# Design review: a nanobody against a grass dirigent protein

The surface covered by the starting nanobody (VHH) ran from a proline-rich loop near the target's N-terminus, across aromatic residues on its strands, to a short polar loop near its C-terminus. The target was a dirigent protein from the grass family, Poaceae, or possibly one domain of it. Every structure and outcome here was computed, and none was measured.

Target sequence: MHLHQFPALPGVPNRNEYGVINSTEPIGFGQMYVHDWFLTTGSNANENVVGRLQGFHLQAGQTTTSWYMAHTMVFSDGSFAGSTIEVFGLFGVKPNGQWSITGGTGTFASAHGTIKFTNSQSSTATDDIRELDIHVFHTPEAVV

Starting nanobody: EVQLVESGGGLVQAGGSLRLSCVASGISSDYYIQAWYRQPPGNERDWVATIYREYTFPADSVKGRFTVSRDNAKNTLYLQMNSLEPEDTATYYCWDHEYGIWGQGTLVTVSS

This is the structural model for those sequences.
């Protein structure tokens, strides 16, 4: 899956994130954005959207930059439509990283696992693309 | 603390050039959206140009005349202004998106 971040660039329209707290602390400690990032199966932003990562990211480091992500992955297409997974972790300038899956709803009730992400070479000036490798584990619950 | 300090403003004749500098302190290179704005006398502050990583985004009114760049080793943002017109007369400000802060401004006056 490919995640599309449209950074909040001044003067550039159609961004999918917004700065809600502008920090005056050293290195931006406490800077916060809300985001509504979308997912496609291929790298092209014009493909059908299959899900969204909706939440926030904030700079939580006092001595080095440490962008913390908290968002819900909401599936909008296919057999998982209406199900969610809960995702937390660090985000940075590193080409590779991981997020933790700590829960879910619908099909993904009891979910846990990891999301590995890498920067895509398909990124553009206005679309920061991450390739996601999603490893979700869940136990189907008994219907009573 | 994060501070932005602009310099390089002055008086220039129409058709001339200036280069503005904005020196930043306390800025991390990890998240680096910066912009130039300007405030013409008696008017509101207008967006001029944005830089994000290696990408630049000029406003239509300055496209082809102004070039934004930066030197990460010096924590310095630049605005190269060519083919200056009297309408470019303004106080020019740098802005850091990550910290939401402005510099003090540097005055550019373009005489006809």
């Amino acid at each position: 899956m490919h995640l599309h971040q449209f950074p909040a660039l001044p003067g550039v329209p159609n961004r999918n994130e917004y700065g809600v707290i502008n920090s005056t602390e050293p290195i931006g400690f406490g800077q916060m954005y809300v985001h509504d990032w979308f997912l496609t199966t291929g790298s092209n932003a014009n493909e059908n959207v299959v899900g969204r990562l909706q939440g926030f990211h904030l700079q939580a480091g006092q001595t080095t930059t440490s962008w913390y992500m908290a968002h819900t992955m909401v599936f909008s297409d296919g057999s998982f439509a209406g199900s969610t997974i809960e995702v937390f972790g660090l985000f940075g300038v590193k080409p590779n990283g991981q997020w933790s899956i700590t829960g879910g709803t619908g099909t993904f009730a009891s979910a846990h696992g990891t999301i590995k992400f890498t920067n895509s070479q398909s990124s553009t000036a206005t679309d920061d693309i991450r390739e996601l490798d999603i490893h979700v584990f869940h136990t189907p619950e008994a219907v009573v | 603390e994060v501070q932005l300090v602009e310099s390089g403003g002055g008086l220039v004749q129409a058709g001339g050039s200036l280069r503005l500098s904005c020196v930043a302190s306390g800025i991390s290179s990890d998240y680096y959206i910066q912009a130039w704005y300007r405030q013409p006398p008696g008017n509101e502050r207008d967006w001029v140009a944005t830089i994000y990583r290696e990408y630049t985004f000029p406003a239509d009114s300055v496209k082809g005349r102004f070039t934004v760049s930066r030197d990460n080793a010096k924590n310095t943002l630049y605005l190269q202004m060519n083919s200056l017109e009297p309408e470019d007369t303004a106080t020019y400000y740098c802005w850091d998106h990550e910290y939401g802060i402005w510099g003090q401004g540097t005055l550019v006056t373009v005489s006809s």

Numbering runs sequentially along each chain, with no antibody scheme applied. All substitutions were in the binder, and each round was compared with the incumbent, the best design up to that point.

## 1. Y55L

Y55L, in CDR2, gave a predicted loss. The tyrosine had rested against target T124 and A125, and with leucine no reliable pose emerged. In this arrangement, the broad ring may have covered that loop better than a shorter aliphatic side chain.

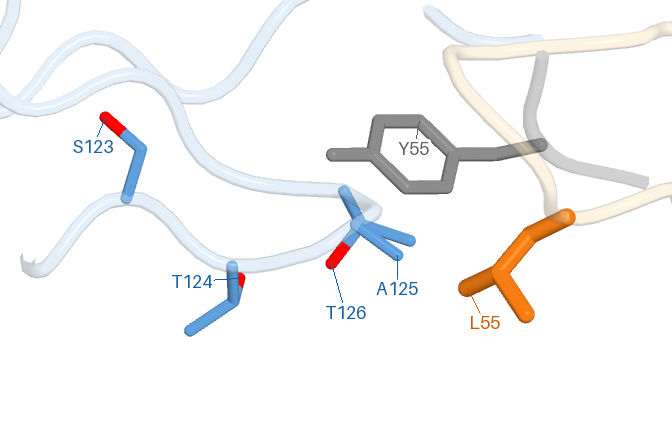
Y55L beside target S123 to T126, with the old side chain gray, the new one orange and target residues blue. Dashes in these pictures mark polar contacts in a single prediction; the discussion ignores those that don't recur across predictions.

## 2. Y52R and Y55L

Pairing Y52R with Y55L in CDR2 came out behind in the prediction. Y52 had lain against target P7 and L9 and hydrogen-bonded to D128. Arginine could in principle pair with that aspartate, but this variant, lacking both rings, could not be placed with confidence.

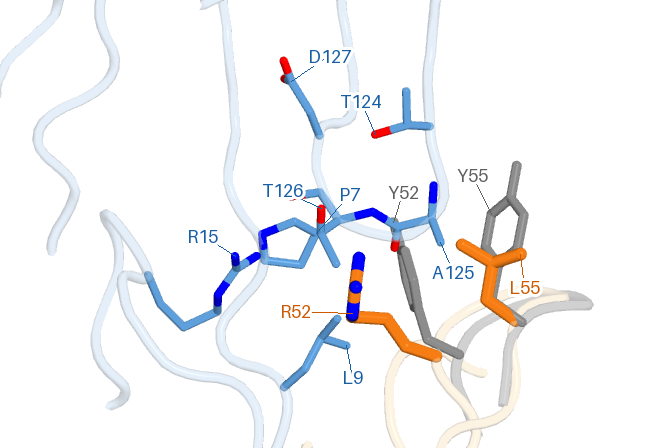
Y52R and Y55L, laid onto the earlier pose, near target P7, L9 and T124 to D127.

## 3. T50K

T50K, also in CDR2, was predicted to be deleterious. Threonine had hydrogen-bonded to the backbone of target P10, while lysine left the pose uncertain. A long, charged side chain probably fitted poorly so close to the loop.

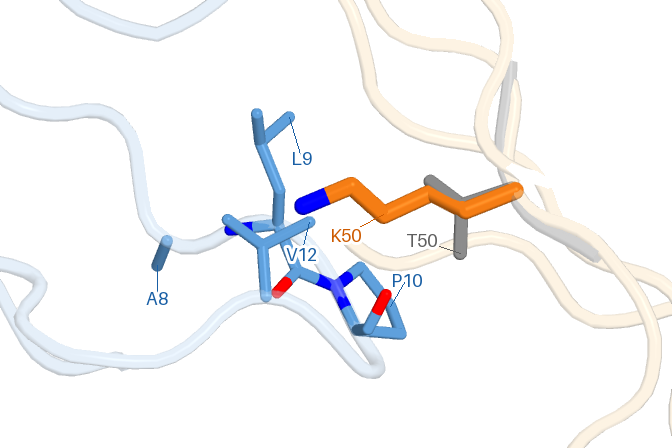
T50K, laid onto the earlier pose, beside target A8, L9, P10 and V12.

## 4. D30L, Y31M and Y52Q

Together, D30L, Y31M and Y52Q were predicted to diminish binding. The CDR1 residues D30 and Y31 had no steady contacts, whereas Y52 had engaged target P7, L9 and D128. Losing its ring was a plausible cause, but no dependable pose remained and the substitutions could not be separated.

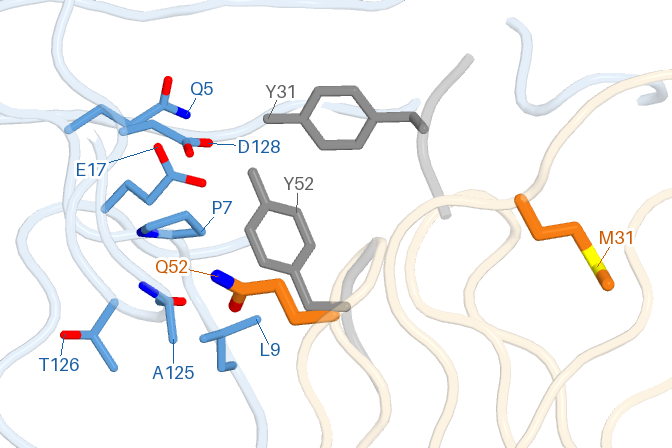
Y52Q and Y31M, laid onto the earlier pose, with target residues including P7, L9 and D128.

## 5. G26Q and Y31V

The CDR1 pair G26Q and Y31V was predicted to be neutral, and the incumbent stayed. G26 had only grazed target I27, and neither new residue touched the target consistently, suggesting that these positions contributed little.

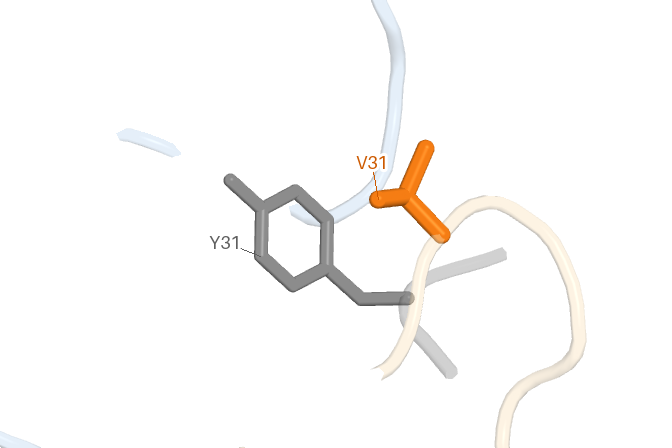
Y31V, with the old binder laid onto the new pose and no target residue close enough to draw.

## 6. I33R, A35F and R53I

A predicted loss followed I33R and A35F in CDR1 combined with R53I in CDR2. I33 and A35 had sat against target L9 and P10, and R53 had formed a salt bridge with target D128. Added bulk beside the proline-rich loop or the removed charge could each explain why no clear pose was found.

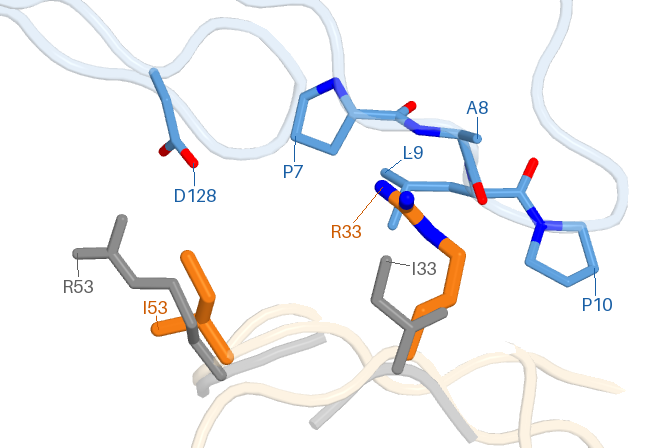
I33R and R53I, laid onto the earlier pose, near target P7 to P10 and D128.

## 7. D30G

D30G came out behind in the prediction. This CDR1 aspartate had made no lasting contact, so the contacts did not explain the uncertain pose that resulted. It may have helped shape its own loop.

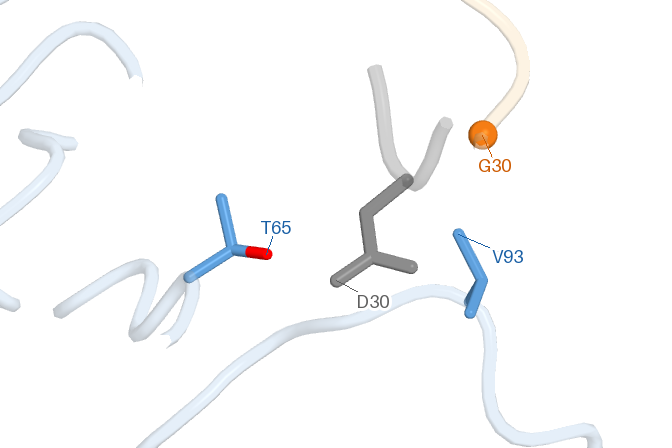
D30G, laid onto the earlier pose, near target T65 and V93.

## 8. F57I

F57I, in CDR2, was predicted to diminish binding. The phenylalanine had spanned two target loops, touching L9 and V12 on one and A125 and T126 on the other. Isoleucine gave no reliable pose, perhaps because it could not bridge them in this arrangement.

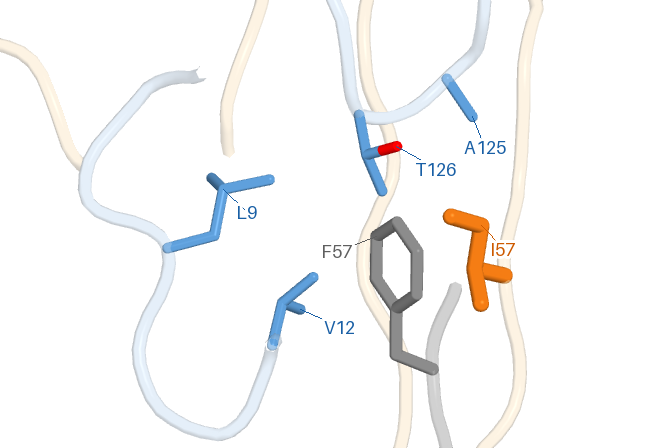
F57I among target L9, V12, A125 and T126.

## 9. T50H

T50H brought a predicted loss. Histidine can form hydrogen bonds, yet no trustworthy pose showed it replacing threonine's bond to the target P10 backbone. As with lysine, size was a likely obstacle.

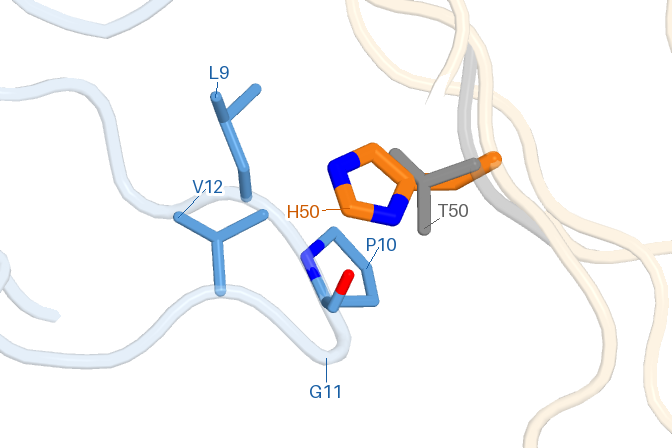
T50H, laid onto the earlier pose, beside target L9 to V12.

## 10. I33V

The prediction rated I33V deleterious. Isoleucine had leaned on target L9 from CDR1, and trimming a single carbon left the binder without a settled pose. This hydrophobic contact apparently depended on reach.

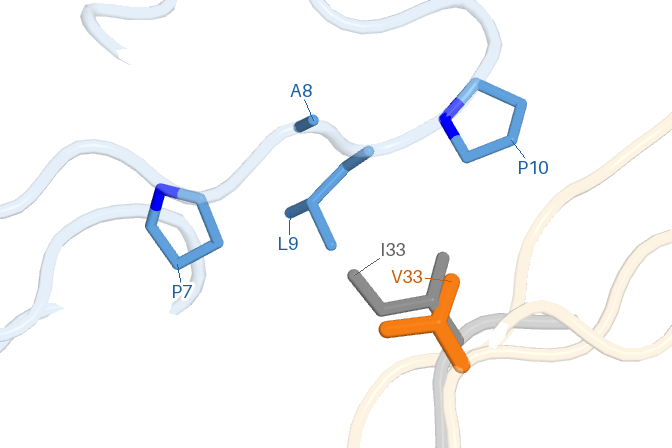
I33V beside target P7 to P10.

## 11. Y31D and H97Y

Y31D in CDR1 with H97Y in CDR3 gave a predicted gain, and both passed into the new incumbent. H97 had touched target A8 and Y33, hydrogen-bonding to the latter. Tyrosine still lay against target Y33 and now hydrogen-bonded to E17 and H57, while binder Y99 lost touch with target G28.

The longer, hydroxyl-tipped ring seemed well matched to these polar strand residues. Position 31 stayed out of steady contact, but neither substitution was tested alone.

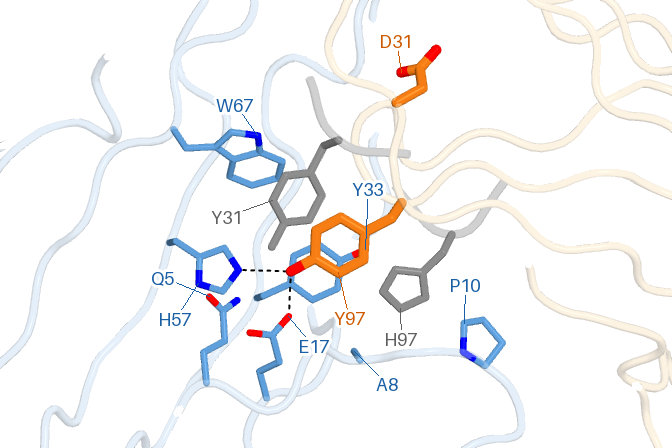
H97Y and Y31D, with target residues including E17, Y33 and H57.

## 12. Y32T, Y55M and Y97F

Y32T, Y55M and Y97F, one in each CDR, produced a large predicted loss. Phenylalanine lacked the hydroxyl that had reached target E17 and H57, and methionine replaced the ring against target A125. Binder Y32 had no steady contact at this stage. Without a reliable pose, the missing hydroxyl remained only one possible cause.

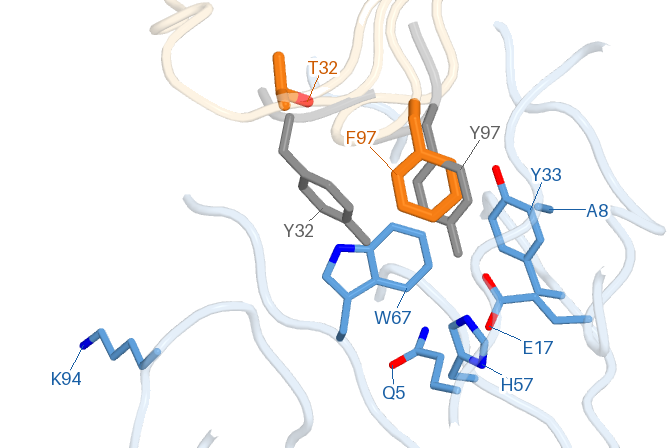
Y97F and Y32T, with target residues including E17, Y33, H57 and K94.

## 13. S29K and T50L

S29K with T50L came out behind in the prediction. CDR1 position 29 had no steady contact before or after. Leucine at 50 touched target L9 and A125 but gave up threonine's contact and hydrogen bond with P10. The binder shifted: its A35 left target P10, and its Y37 took over from W47 in bonding to that backbone. Again, position 50 seemed to accommodate a larger residue poorly.

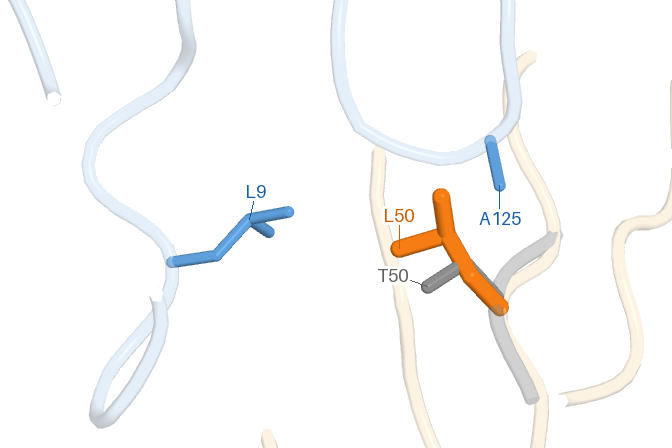
T50L near target L9 and A125, with the old binder laid onto the new pose.

## 14. Y55R, E98F and G100N

Y55R in CDR2, with E98F and G100N in CDR3, was predicted to diminish binding sharply. Y55 had touched target A125, E98 had rested on target W67, and G100 had brushed target S23 and Q31. Added charge or crowding might have been responsible, but the pose was too uncertain to tell.

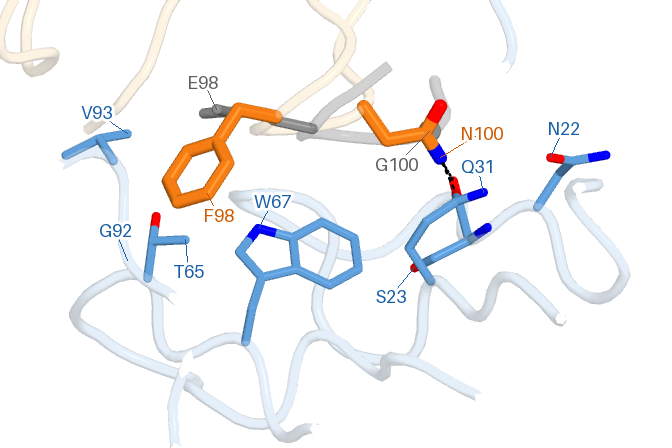
E98F and G100N, with target residues including S23, Q31 and W67.

## 15. I33V and A35I

I33V with A35I fell far behind in the prediction. These CDR1 positions had met target L9 and P10, and shrinking one while enlarging the other left no credible pose. Valine had already cost ground in round 10, and isoleucine may also have crowded the proline.

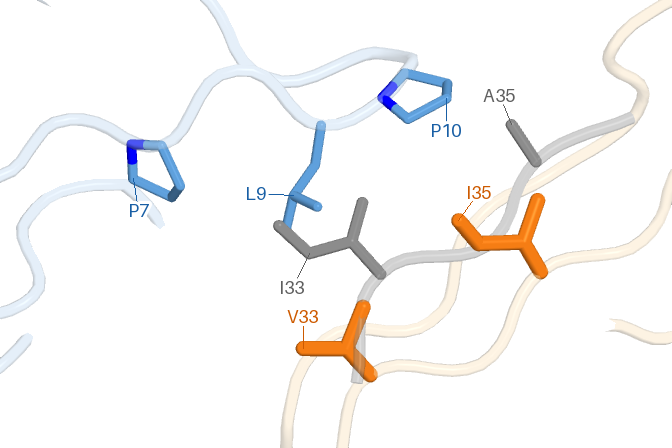
I33V and A35I beside target P7, L9 and P10.

## 16. Y52R, Y55L and F57S

The CDR2 set Y52R, Y55L and F57S was predicted to boost binding and became the incumbent. R52 gave up tyrosine's contacts with target P7 and L9, kept A125 and formed a salt bridge with D128. L55 extended from target A125 to S123 and T124. S57 merely skimmed target A125 and T126, where phenylalanine had touched L9, V12 and T126.

The pose shifted. Binder I33 and A35 left target L9 and P10, Y37 replaced W47 at the P10 backbone, and W47 moved against target V12.

Y52R and Y55L had lost together in round 2, so a small residue at 57 may have let CDR2 settle against the polar loop. However, the round 11 substitutions were also present now, so F57S could not take sole credit.

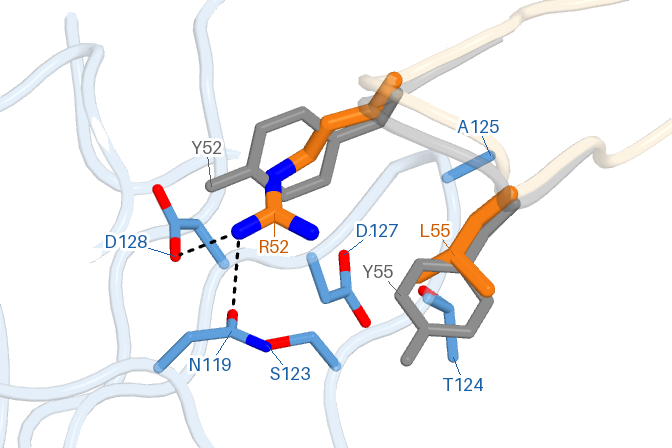
Y52R and Y55L near target S123 to A125 and D128, with the old binder laid onto the new pose.

## 17. E98L

E98L, in CDR3, was predicted to be beneficial and was carried forward. In the shifted pose, glutamate had touched and hydrogen-bonded to target T65 and W67. Leucine exchanged those bonds for packing against target W67, F91 and V93. This greasy patch probably suited an aliphatic side chain better than a charge.

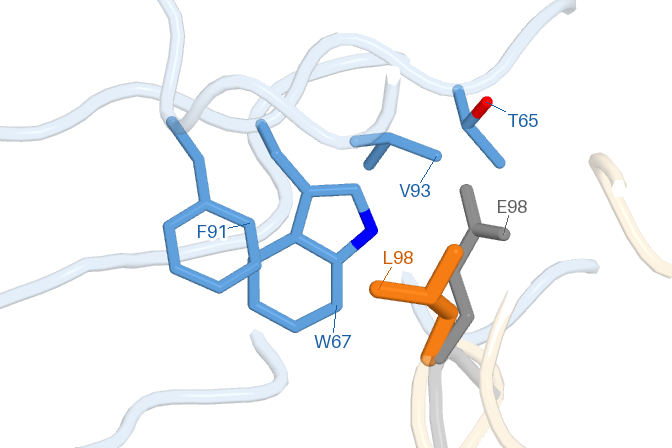
E98L among target T65, W67, F91 and V93.

## 18. Y32G

Y32G resulted in a predicted loss. This CDR1 tyrosine had by now come to lie on target V93 and hydrogen-bond to D128, whereas glycine scarcely reached V93. Binder L98 also lost target V93, and R52 lost its bond to target S123. Despite new contacts from binder S57 and Y99, the ring seemed to be needed to brace its neighbors.

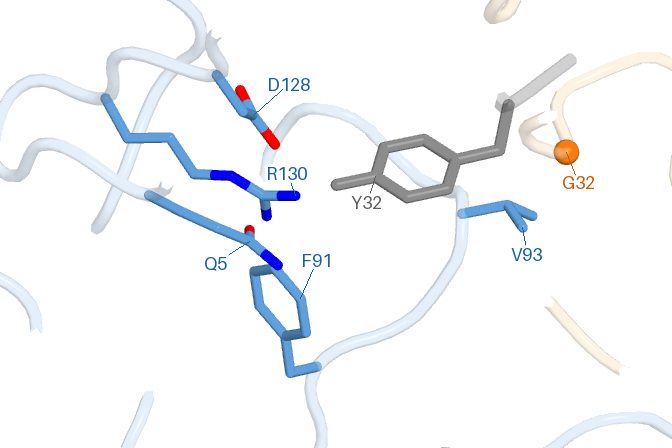
Y32G, with target residues including F91, V93 and D128.

## What this target wants from a binder

The best design came from round 17 and carried Y31D, Y52R, Y55L, F57S, H97Y and E98L. It came out far ahead of the start in the prediction, with a moderately confident interface.

Final nanobody: EVQLVESGGGLVQAGGSLRLSCVASGISSDDYIQAWYRQPPGNERDWVATIRRELTSPADSVKGRFTVSRDNAKNTLYLQMNSLEPEDTATYYCWDYLYGIWGQGTLVTVSS

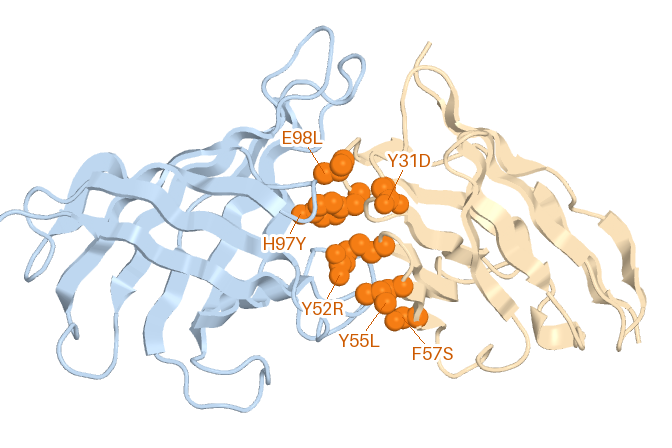
The final complex, target pale blue and binder pale orange, with side chains that differ from the start as orange spheres.

In CDR3, the predictions favored tyrosine at 97, lying on target Y33 and bonding to E17 and H57, and leucine at 98 against target W67, F91 and V93. Of the retained substitutions, only E98L was tested alone.

At the target's S123 to D128 loop, they favored R52, L55 and S57 as a set, with binder Y32 also bonding to D128. At the proline-rich loop, binder I33, Y37, W47, W95 and W102 supplied largely hydrophobic cover, and Y37 bonded to the target P10 backbone.

The predictions argued against enlarging binder T50, shortening I33, or putting glycine at 30 or 32. Bulk at 35 was also suspect, though only tried in combination. Several of these verdicts came from the earlier pose, and round 16 showed that substitutions disfavored in one setting could be part of a predicted gain in another.